# Review of a nanobody design against glyoxal reductase

The nanobody covered a helical surface of glyoxal reductase from Bacillota, where valine and leucine side chains formed a hydrophobic patch among threonines, acidic residues and a lysine. Nothing was measured in a lab: the structures were predicted, and each effect was judged from the computed interface.

Target sequence: MPLLGLGLYKTTDAVEAEDAIAAAVQNGYRLLDTASAYKNEEFVGCGIAKCGVPRKDLFITTKIWNNAQRLGDVEGAFQRSLDRLGLDYIDLYLIHWPVPGCFLNTWKDMEKILESGRALSIGVSNFEIRHLEELRRVSGIVPAVNQIECHPLCYPKELIEYCQANDIQVQAYAPLARGAYLDNDVLCVLGTKYAHTPAQIGLRWAVQKGISVIPKSVHPERIASNARIFDFTIDQEDMDLLDTLNQNYHSSSIPEDLRDIVF

Starting nanobody: QVKLQESGGGLVQPGESLTLSCAVSVRDFDIALMGWYRQAPGKQREMVASILSTGATYYLDSVKGRFTVSRDNTKNTVKLQMNSLKPEDTAIYYCNALISESGRVNTYWGQGTQVTVSS

The predicted pose of the binder on its target:
């Protein structure tokens, strides 16, 4: 699984999605992340078909939404995602949220999709340690990925260490915090030190911890800039300083149907 | 020729306090960030506290509430007030400074000062 991917959250215009994917692959991106909840899988599918990179060289991720989990319709949701993408398999299929009372049964149905070979790997998103431990008690299949919000202002260190100790790849969504740290003084000082942007420092910080990142942009210059994170290394002392910037700041909202439920 | 000089280290009992000080010899440059790092025997160097020229501060979690970093921009000094010292705080403490020089930022280190908290 690539350490850098293109996030397609809320990219709901067909031309915009196709152009972003083309710019991303031209800049070395090979991972594309979407979800049924983003309502753009058909546009992403068009972008895949037109981008000029063979399907076997792309890593495609989508996710099952909360309603399909509650209905117990995991197979149907998966097939509809394949149909919208125009694909006969995907590389990674994720449980989007740990819906209480549902996510263990959803995982069992995900295992059947894995066995069928139509998803090459299965994983989770927004799972905490307690959810991962519940999965472990009922399944011998370890999630390949836990996709969580992670950036310099939101660093869930204990969860990340748990995942890495158990061979679960952490993948950071909203790794740019929707711009919230671009004018942070520490990020700017380190940006000047390393001759890179604050965004590049934040992305490099995650990648240097072994965390995959999926920044979202539809602007070609930003897509290119976000890829220039493998040509430098942040000194360990500066990584330690970056670790202290955590504010438990969430740039993304918990879905309304899950906000009042104890996890 | 930037020089950093630490002072204030020593041997203390658990629960006691020390104040570390670091003076930075520099003219006509902005000191964007000053900080304290420590290295215990057999361990990696770790960040303890840092302070921006604006006064914003950052701390290692295990020292929050016990240690306070401050700086005097007119004297180019940084201080670390260490209260409620524990044996695990035993280390060599290094001062550092990130200095802006003609559109670049360079990192400079002191020689270190020993802090020993008896067990």
């Amino acid at each position: 699984m690539p350490l850098l991917g293109l996030g397609l959250y809320k990219t709901t215009d067909a031309v915009e999605a196709e152009d972003a994917i083309a710019a991303a692959v031209q800049n070395g991106y090979r991972l594309l992340d979407t979800a049924s909840a983003y309502k753009n899988e058909e546009f992403v599918g068009c972008g895949i078909a037109k981008c000029g990179v063979p399907r076997k060289d792309l890593f495609i991720t989508t996710k099952i939404w909360n309603n399909a989990q509650r209905l117990g319709d995991v197979e149907g949701a998966f097939q509809r995602s394949l149909d919208r993408l125009g694909l006969d398999y995907i590389d990674l299929y994720l449980i989007h949220w740990p819906v209480p009372g549902c996510f263990l049964n959803t995982w069992k149905d995900m295992e059947k999709i894995l066995e069928s070979g139509r998803a090459l790997s299965i994983g989770v998103s927004n799972f905490e340690i307690r959810h991962l431990e519940e999965l472990r008690r009922v399944s011998g299949i370890v999630p390949a990925v836990n996709q969580i919000e992670c950036h310099p202002l939101c660093y869930p260190k204990e969860l990340i260490e748990y995942c890495q100790a158990n061979d679960i790849q952490v993948q950071a969504y909203a790794p740019l915090a929707r711009g919230a740290y671009l004018d942070n003084d520490v990020l700017c000082v380190l940006g000047t030190k390393y001759a890179h942007t604050p965004a590049q420092i934040g992305l490099r910080w995650a990648v240097q911890k072994g965390i995959s990142v999926i920044p979202k942009s539809v602007h070609p210059e930003r897509i290119a800039s976000n890829a220039r994170i493998f040509d430098f290394t942040i000194d360990q002392e500066d990584m330690d300083l970056l670790d202290t910037l955590n504010q438990n700041y969430h740039s993304s909202s918990i879905p309304e149907d899950l906000r009042d439920i104890v996890f | 020729q930037v020089k950093l000089q630490e002072s204030g280290g020593g041997l203390v009992q658990p629960g006691e306090s020390l104040t570390l000080s670091c003076a930075v010899s520099v003219r006509d440059f902005d000191i964007a960030l000053m900080g304290w790092y420590r290295q215990a025997p057999g361990k990696q160097r770790e960040m303890v506290a840092s302070i921006l020229s604006t006064g914003a501060t950052y701390y290692l979690d295990s020292v929050k509430g016990r240690f306070t970093v401050s700086r005097d921009n007119t004297k180019n000094t940084v201080k670390l007030q260490m209260n409620s010292l524990k044996p695990e705080d035993t280390a060599i403490y290094y001062c550092n400074a990130l200095i802006s020089e003609s559109g670049r930022v360079n990192t400079y280190w002191g020689q270190g000062t020993q802090v020993t908290v008896s067990s």

Residues are numbered sequentially along each chain, without an antibody numbering scheme. At the start, the binder's Ala32 in CDR1 rested on target Val189. In CDR2, Leu52 lay against target Asp185 and Val186, and Tyr58 against Val186, Leu241 and Leu245. In CDR3, Val105 met target Thr192 and Lys193, and Thr107 hydrogen-bonded to that lysine. From the framework, Met47 covered target Leu241 and Thr244, while Tyr37 and Trp109 leaned on Glu237, with Tyr37 also hydrogen-bonding to its backbone.

Each round made swaps in the incumbent, the best binder so far, and was compared with it.

Round 1. Tyr58→Asp, Gly103→Leu and Val105→Pro sent computed binding sharply down. Tyr58 had covered target Val186, Leu241 and Leu245, Val105 had met Thr192 and Lys193, and Gly103 had grazed Thr192. The variant could not be placed reliably, so its contacts were unknown. A carboxylate facing hydrophobic residues was a plausible cost, as was a loop constrained by gaining proline and losing glycine, but these effects could not be separated. The starting design remained the incumbent.

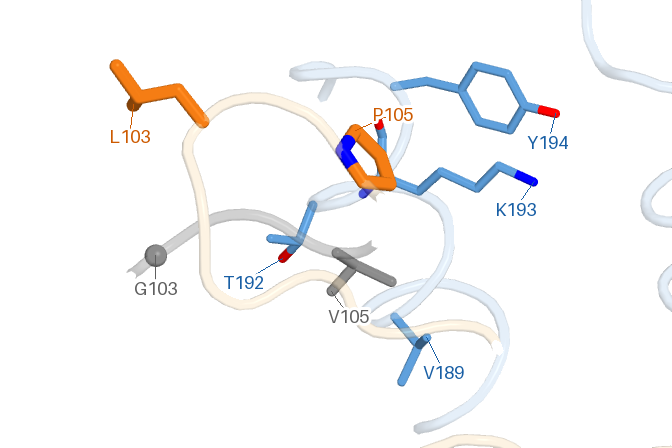
Val105→Pro and Gly103→Leu are overlaid near target Val189, Thr192 and Lys193, with old side chains in gray, new ones in orange and target residues in blue. Each close-up shows one of several predicted models, with close polar atoms joined by dashes; the text counts only contacts that most of the models share.

Round 2. With Leu33→Tyr, Gly103→Asp and Val105→Ile, predicted binding was far weaker. Leu33 had only brushed target Leu241, while Gly103 and Val105 had faced Thr192, the valine also reaching Lys193. No dependable binding pose emerged. Isoleucine adds just one carbon to valine, so either that site had little spare room or the trouble lay with the new ring or charge. None of the swaps was kept.

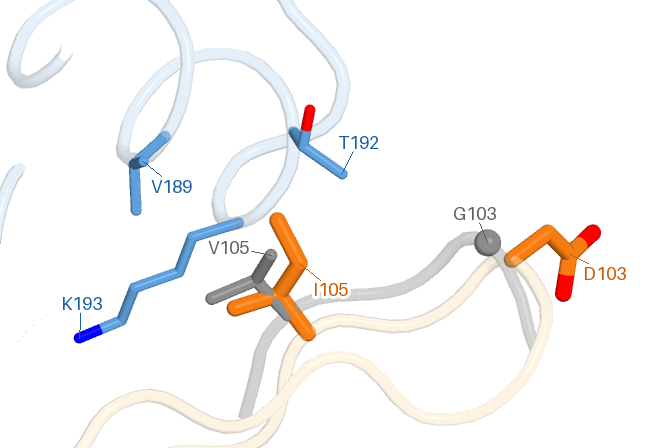
Val105→Ile and Gly103→Asp are overlaid beside target Val189, Thr192 and Lys193.

Round 3. The combination of Leu33→Trp, Ser50→Asn and Thr107→Ser was predicted to be severely damaging and was dropped. Leu33 and Ser50 had both sat just within reach of target Leu241, and Thr107 had hydrogen-bonded to Lys193. Serine retains a hydroxyl, so crowding near Leu241 seemed the likelier explanation, although the variant's position was too uncertain to check this.

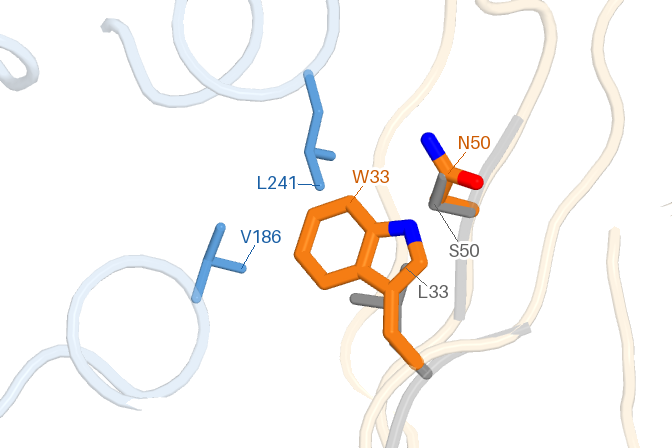
Leu33→Trp and Ser50→Asn are overlaid next to target Val186 and Leu241.

Round 4. After Leu33→Ile, Leu98→Tyr and Arg104→Lys, the nanobody was predicted to bind better. Both leucines had made only glancing contact. Ile33 now settled against target Val186 and Val189, while Tyr98 lay across Val189, Leu190 and Leu241 and hydrogen-bonded to Asp238. Lys104, like the arginine, merely grazed Thr192. Elsewhere, the binder's Val105 gained target Val189, and Tyr58 traded Leu241 for Thr244. Tyrosine appeared to suit this site by offering a ring to the hydrophobic patch and a hydroxyl to the neighbouring acid, though its contribution was not isolated. All three swaps entered the incumbent.

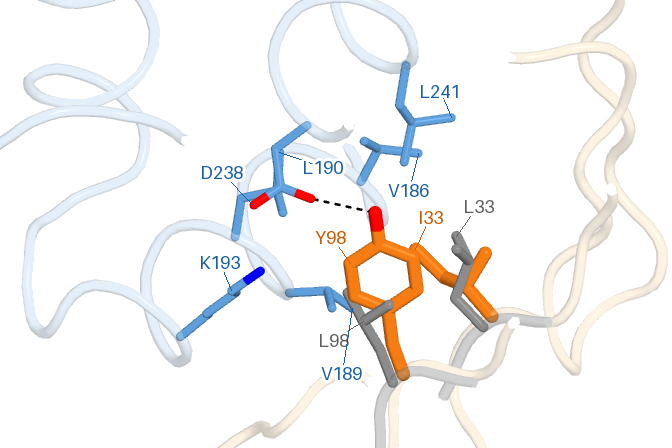
Leu98→Tyr and Leu33→Ile are shown with target Val186, Val189, Leu190, Asp238 and Leu241.

Round 5. Thr54→Arg, Lys104→Thr and Val105→Phe made predicted binding much weaker. Thr54 and Lys104 had been marginal to target Asp185 and Thr192 respectively, whereas Val105 had nestled among Val189, Thr192 and Lys193. A phenyl ring may have been too large for that space, but there was no trustworthy pose to confirm it. The incumbent stood.

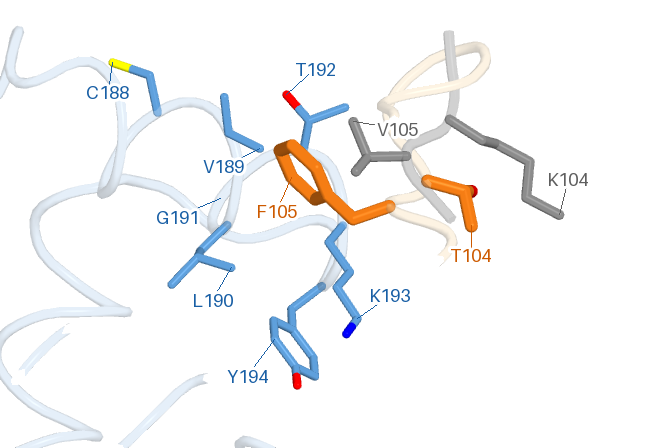
Val105→Phe and Lys104→Thr are overlaid along the target stretch from Cys188 to Tyr194.

Round 6. Under Thr54→Ile, Tyr98→Phe and Val105→Leu, computed binding fell steeply, and the variant found no reliable placement. Phenylalanine lacks the hydroxyl through which Tyr98 had bonded to target Asp238, and leucine reaches farther than the valine that had fitted beside Thr192 and Lys193. Either change could have mattered, as could placing a hydrophobic residue near target Asp185. These swaps were discarded.

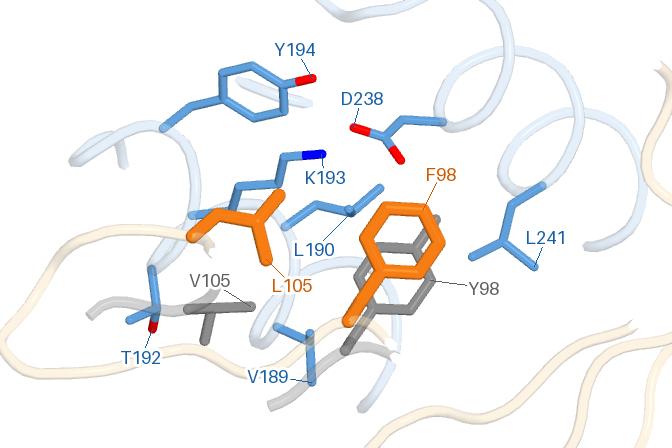
Tyr98→Phe and Val105→Leu are overlaid among target Val189, Leu190, Thr192, Lys193 and Asp238.

Round 7. The single swap Thr57→Ala was predicted to be advantageous. Neither side chain at this CDR2 position made a lasting contact with the target. The binder's Met47 lost its contact with target Leu241, and Leu52 lost Val186, so the contacts did not explain the gain. An indirect effect on the loop was possible, and Ala57 was carried forward.

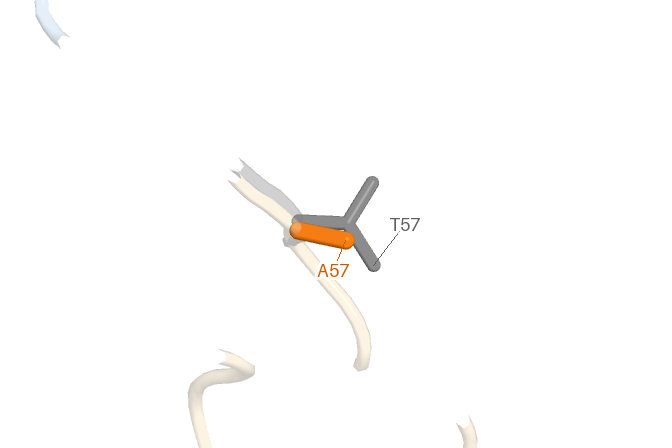
Thr57→Ala is shown with no target residue close enough to draw.

Round 8. With Asp30→Ser, Thr54→Ser and Ile99→Val, computed binding went up. Positions 30 and 99 had no persistent target contact before or after, and Ser54 gave up a faint touch on target Asp185. Target Leu241 regained contact with the binder's Met47 and lost it with Tyr98. Removing a negative charge may have helped against an acid-bordered patch, but the contacts offered no clear cause. This variant became the incumbent.

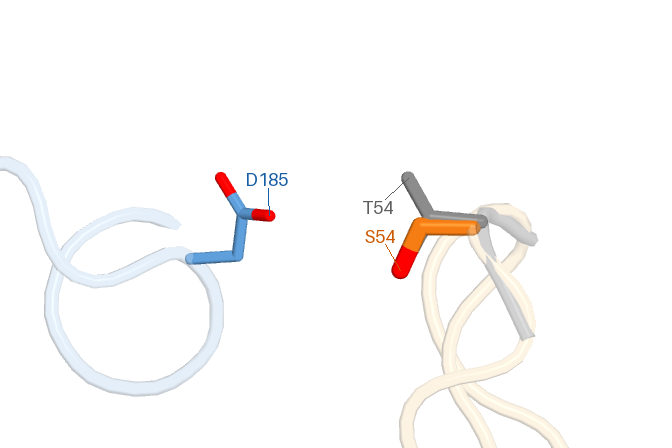
Thr54→Ser is shown near target Asp185.

Round 9. The variant carrying Leu52→Tyr, Tyr59→Phe and Lys104→Gln was predicted to bind worse, and it adopted a different pose. Leu52 had rested on target Asp185, but Tyr52 hydrogen-bonded to the backbone of target Gln69 and lay against Gly72 and Asn105. Binder positions 59 and 104 lost their light contacts with Thr244 and Thr192. The new hydrogen bond therefore belonged to another part of the target and did not reinforce the original interface. The incumbent was retained.

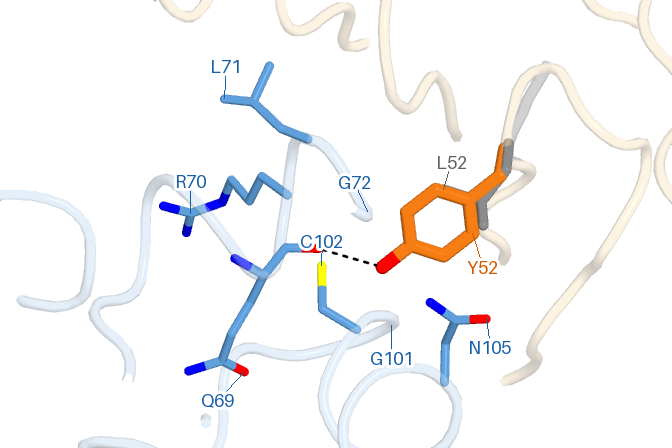
Leu52→Tyr is shown in the variant's pose with target Gln69, Gly72 and Asn105.

Round 10. Ile33→Asn, Ser50→Arg and Lys104→Arg drove computed binding far down and left no credible pose. Ile33 had pressed on target Val189, and Ser50 had skimmed Leu241, so a polar amide and a long charged side chain were probably poor partners there. Arginine at 104, on the fringe by target Thr192, had been compatible with the starting pose and was the less likely cause. Nothing was carried forward.

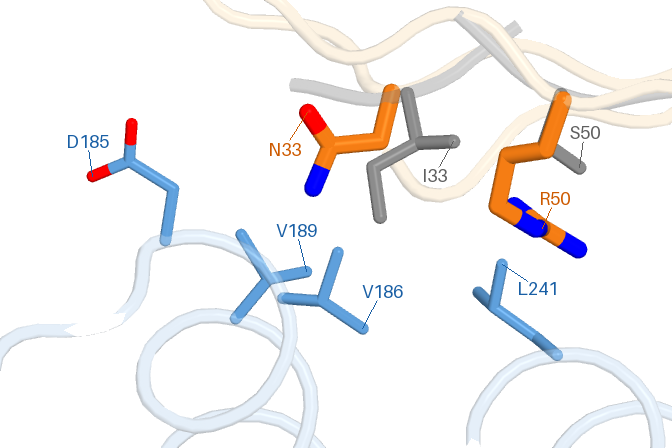
Ser50→Arg and Ile33→Asn are overlaid near target Asp185, Val186, Val189 and Leu241.

Round 11. Together, Ile33→Asp, Leu52→Arg and Tyr58→Arg were predicted to be highly damaging. Ile33 had covered target Val189, Leu52 had met Asp185, and Tyr58 had spanned Val186, Thr244 and Leu245. The variant could not be positioned with confidence. Arginine could in principle pair with Asp185, but stripping water from several charges over a hydrophobic patch probably cost more than any such pairing returned. The incumbent held.

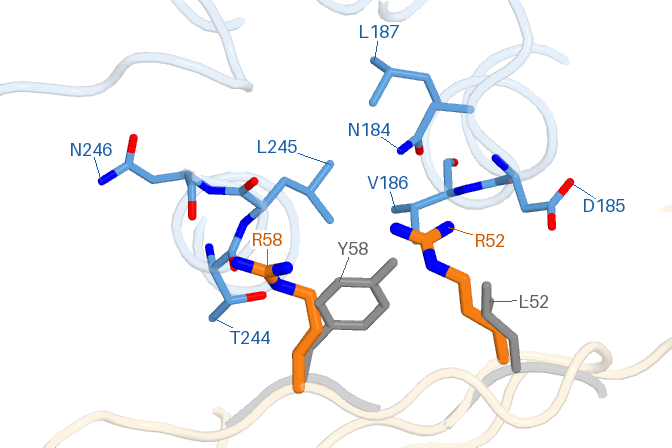
Leu52→Arg and Tyr58→Arg are overlaid beside target Asp185, Val186, Thr244 and Leu245.

Round 12. Ala32→Leu alone left predicted binding far weaker. Alanine had sat directly against target Val189, yet the larger leucine kept no steady contact at all. The pose shifted, and the binder's Met47 lost target Leu241. This suggested that position 32 had room for a methyl group and that extra bulk displaced the nanobody. Alanine stayed.

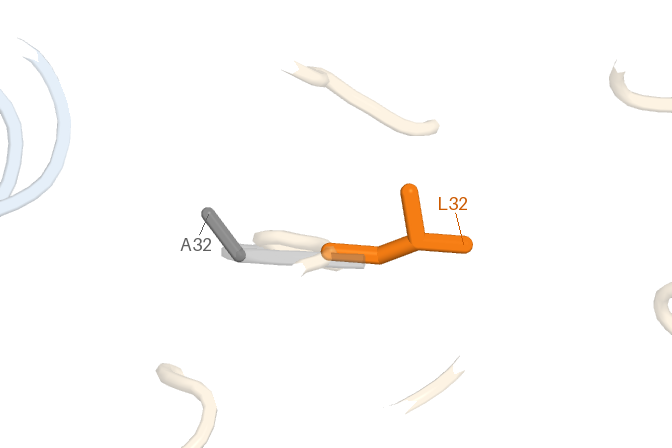
Ala32→Leu is shown in the variant's pose, with no target residue near enough to draw.

Round 13. Phe29→Leu lowered computed binding and was not kept. Neither residue consistently touched the target, so the contacts left the loss unexplained. The phenyl ring may have supported the shape of CDR1, which presented Ala32 and Ile33 to the target.

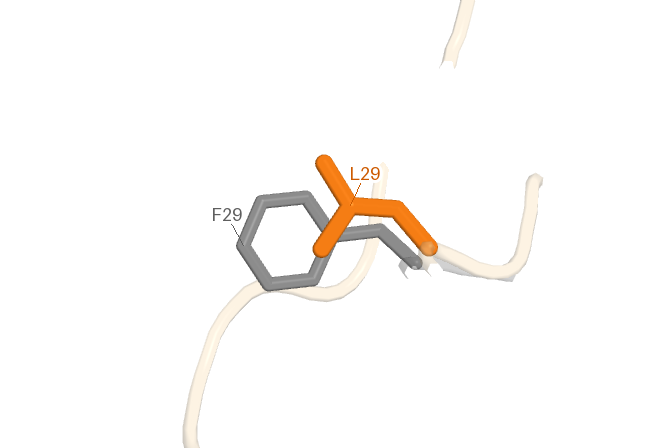
Phe29→Leu is shown without any target residue in drawing range.

Round 14. With Ala32→Tyr, Ile33→Gly and Leu52→Trp, the nanobody was predicted to bind much worse and had no well-defined pose. Ala32 and Ile33 had shared target Val189, and the swaps greatly enlarged one side chain while removing the other. Tryptophan also added bulk by target Asp185. Crowding at position 32 would agree with round 12, though any of the three could have contributed. The incumbent was unchanged.

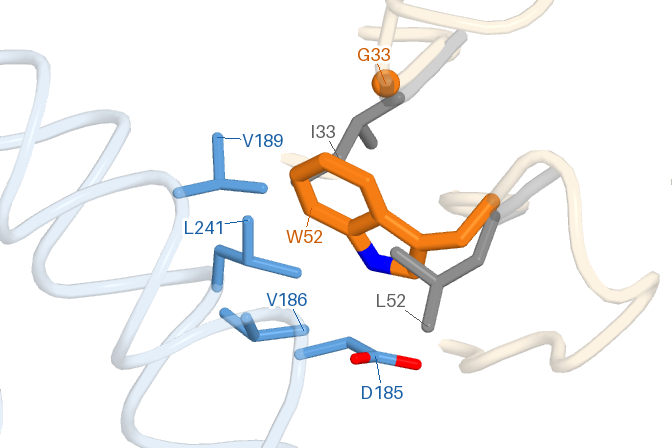
Leu52→Trp and Ile33→Gly are overlaid near target Asp185, Val186, Val189 and Leu241.

Round 15. Tyr58→Pro weakened predicted binding. The tyrosine had lain over target Val186, Thr244 and Leu245, whereas proline only brushed Leu241 and Thr244. Losing that broad cover was the likely reason, perhaps compounded by proline's restricted backbone. Tyr58 was retained.

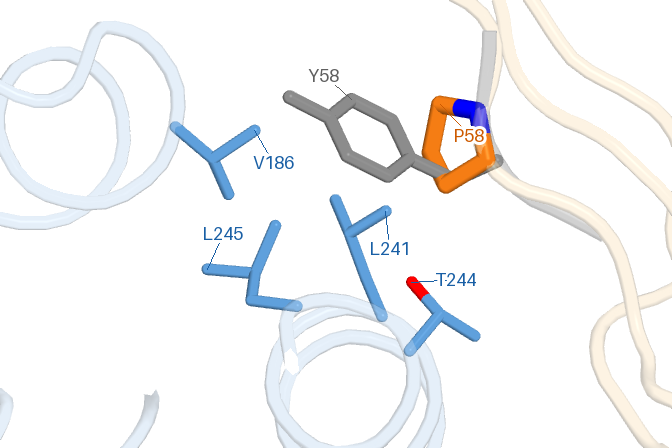
Tyr58→Pro is shown with target Val186, Leu241, Thr244 and Leu245.

The best design overall was the incumbent from round 8, which carried Asp30→Ser, Leu33→Ile, Thr54→Ser, Thr57→Ala, Leu98→Tyr, Ile99→Val and Arg104→Lys. Its predicted binding was far stronger than the starting design's, and its interface was modelled with confidence.

Final nanobody: QVKLQESGGGLVQPGESLTLSCAVSVRDFSIAIMGWYRQAPGKQREMVASILSSGAAYYLDSVKGRFTVSRDNTKNTVKLQMNSLKPEDTAIYYCNAYVSESGKVNTYWGQGTQVTVSS

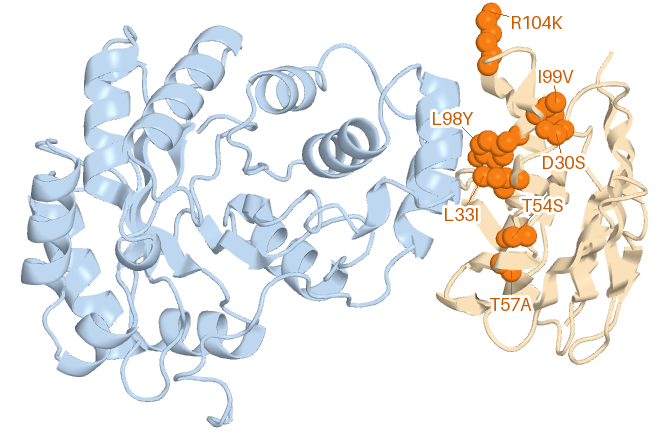
The whole final complex is shown with the target in pale blue, the binder in pale orange and the side chains that differ from the start as orange spheres.

Against this target, the predictions favored closely fitted hydrophobic cover with hydrogen bonds at its edges. Around target Val189, that meant a small alanine at binder position 32, branched aliphatic residues at 33 and 105, and a tyrosine at 98 that also reached Leu190 and Asp238. The binder's aromatic Tyr58 and flexible Met47 between them covered target Val186, Asp240, Leu241, Thr244 and Leu245, with Leu52 alongside on Asp185. Binder Tyr37 and Trp109 held target Glu237, and Thr107 bonded to Lys193, although none of those three was tested alone. Away from the contacts, the predictions preferred Ala57 to threonine and Phe29 to leucine.

The clearest things to avoid, each shown by a single swap, were leucine's added bulk at 32 and proline at 58. The predictions also disfavored every combination that replaced Val105 or Leu52, enlarged Ser50, put a charge at 58, removed the Tyr98 hydroxyl, or placed an aromatic, polar or glycine residue at 33, but those warnings rested on swaps made in groups.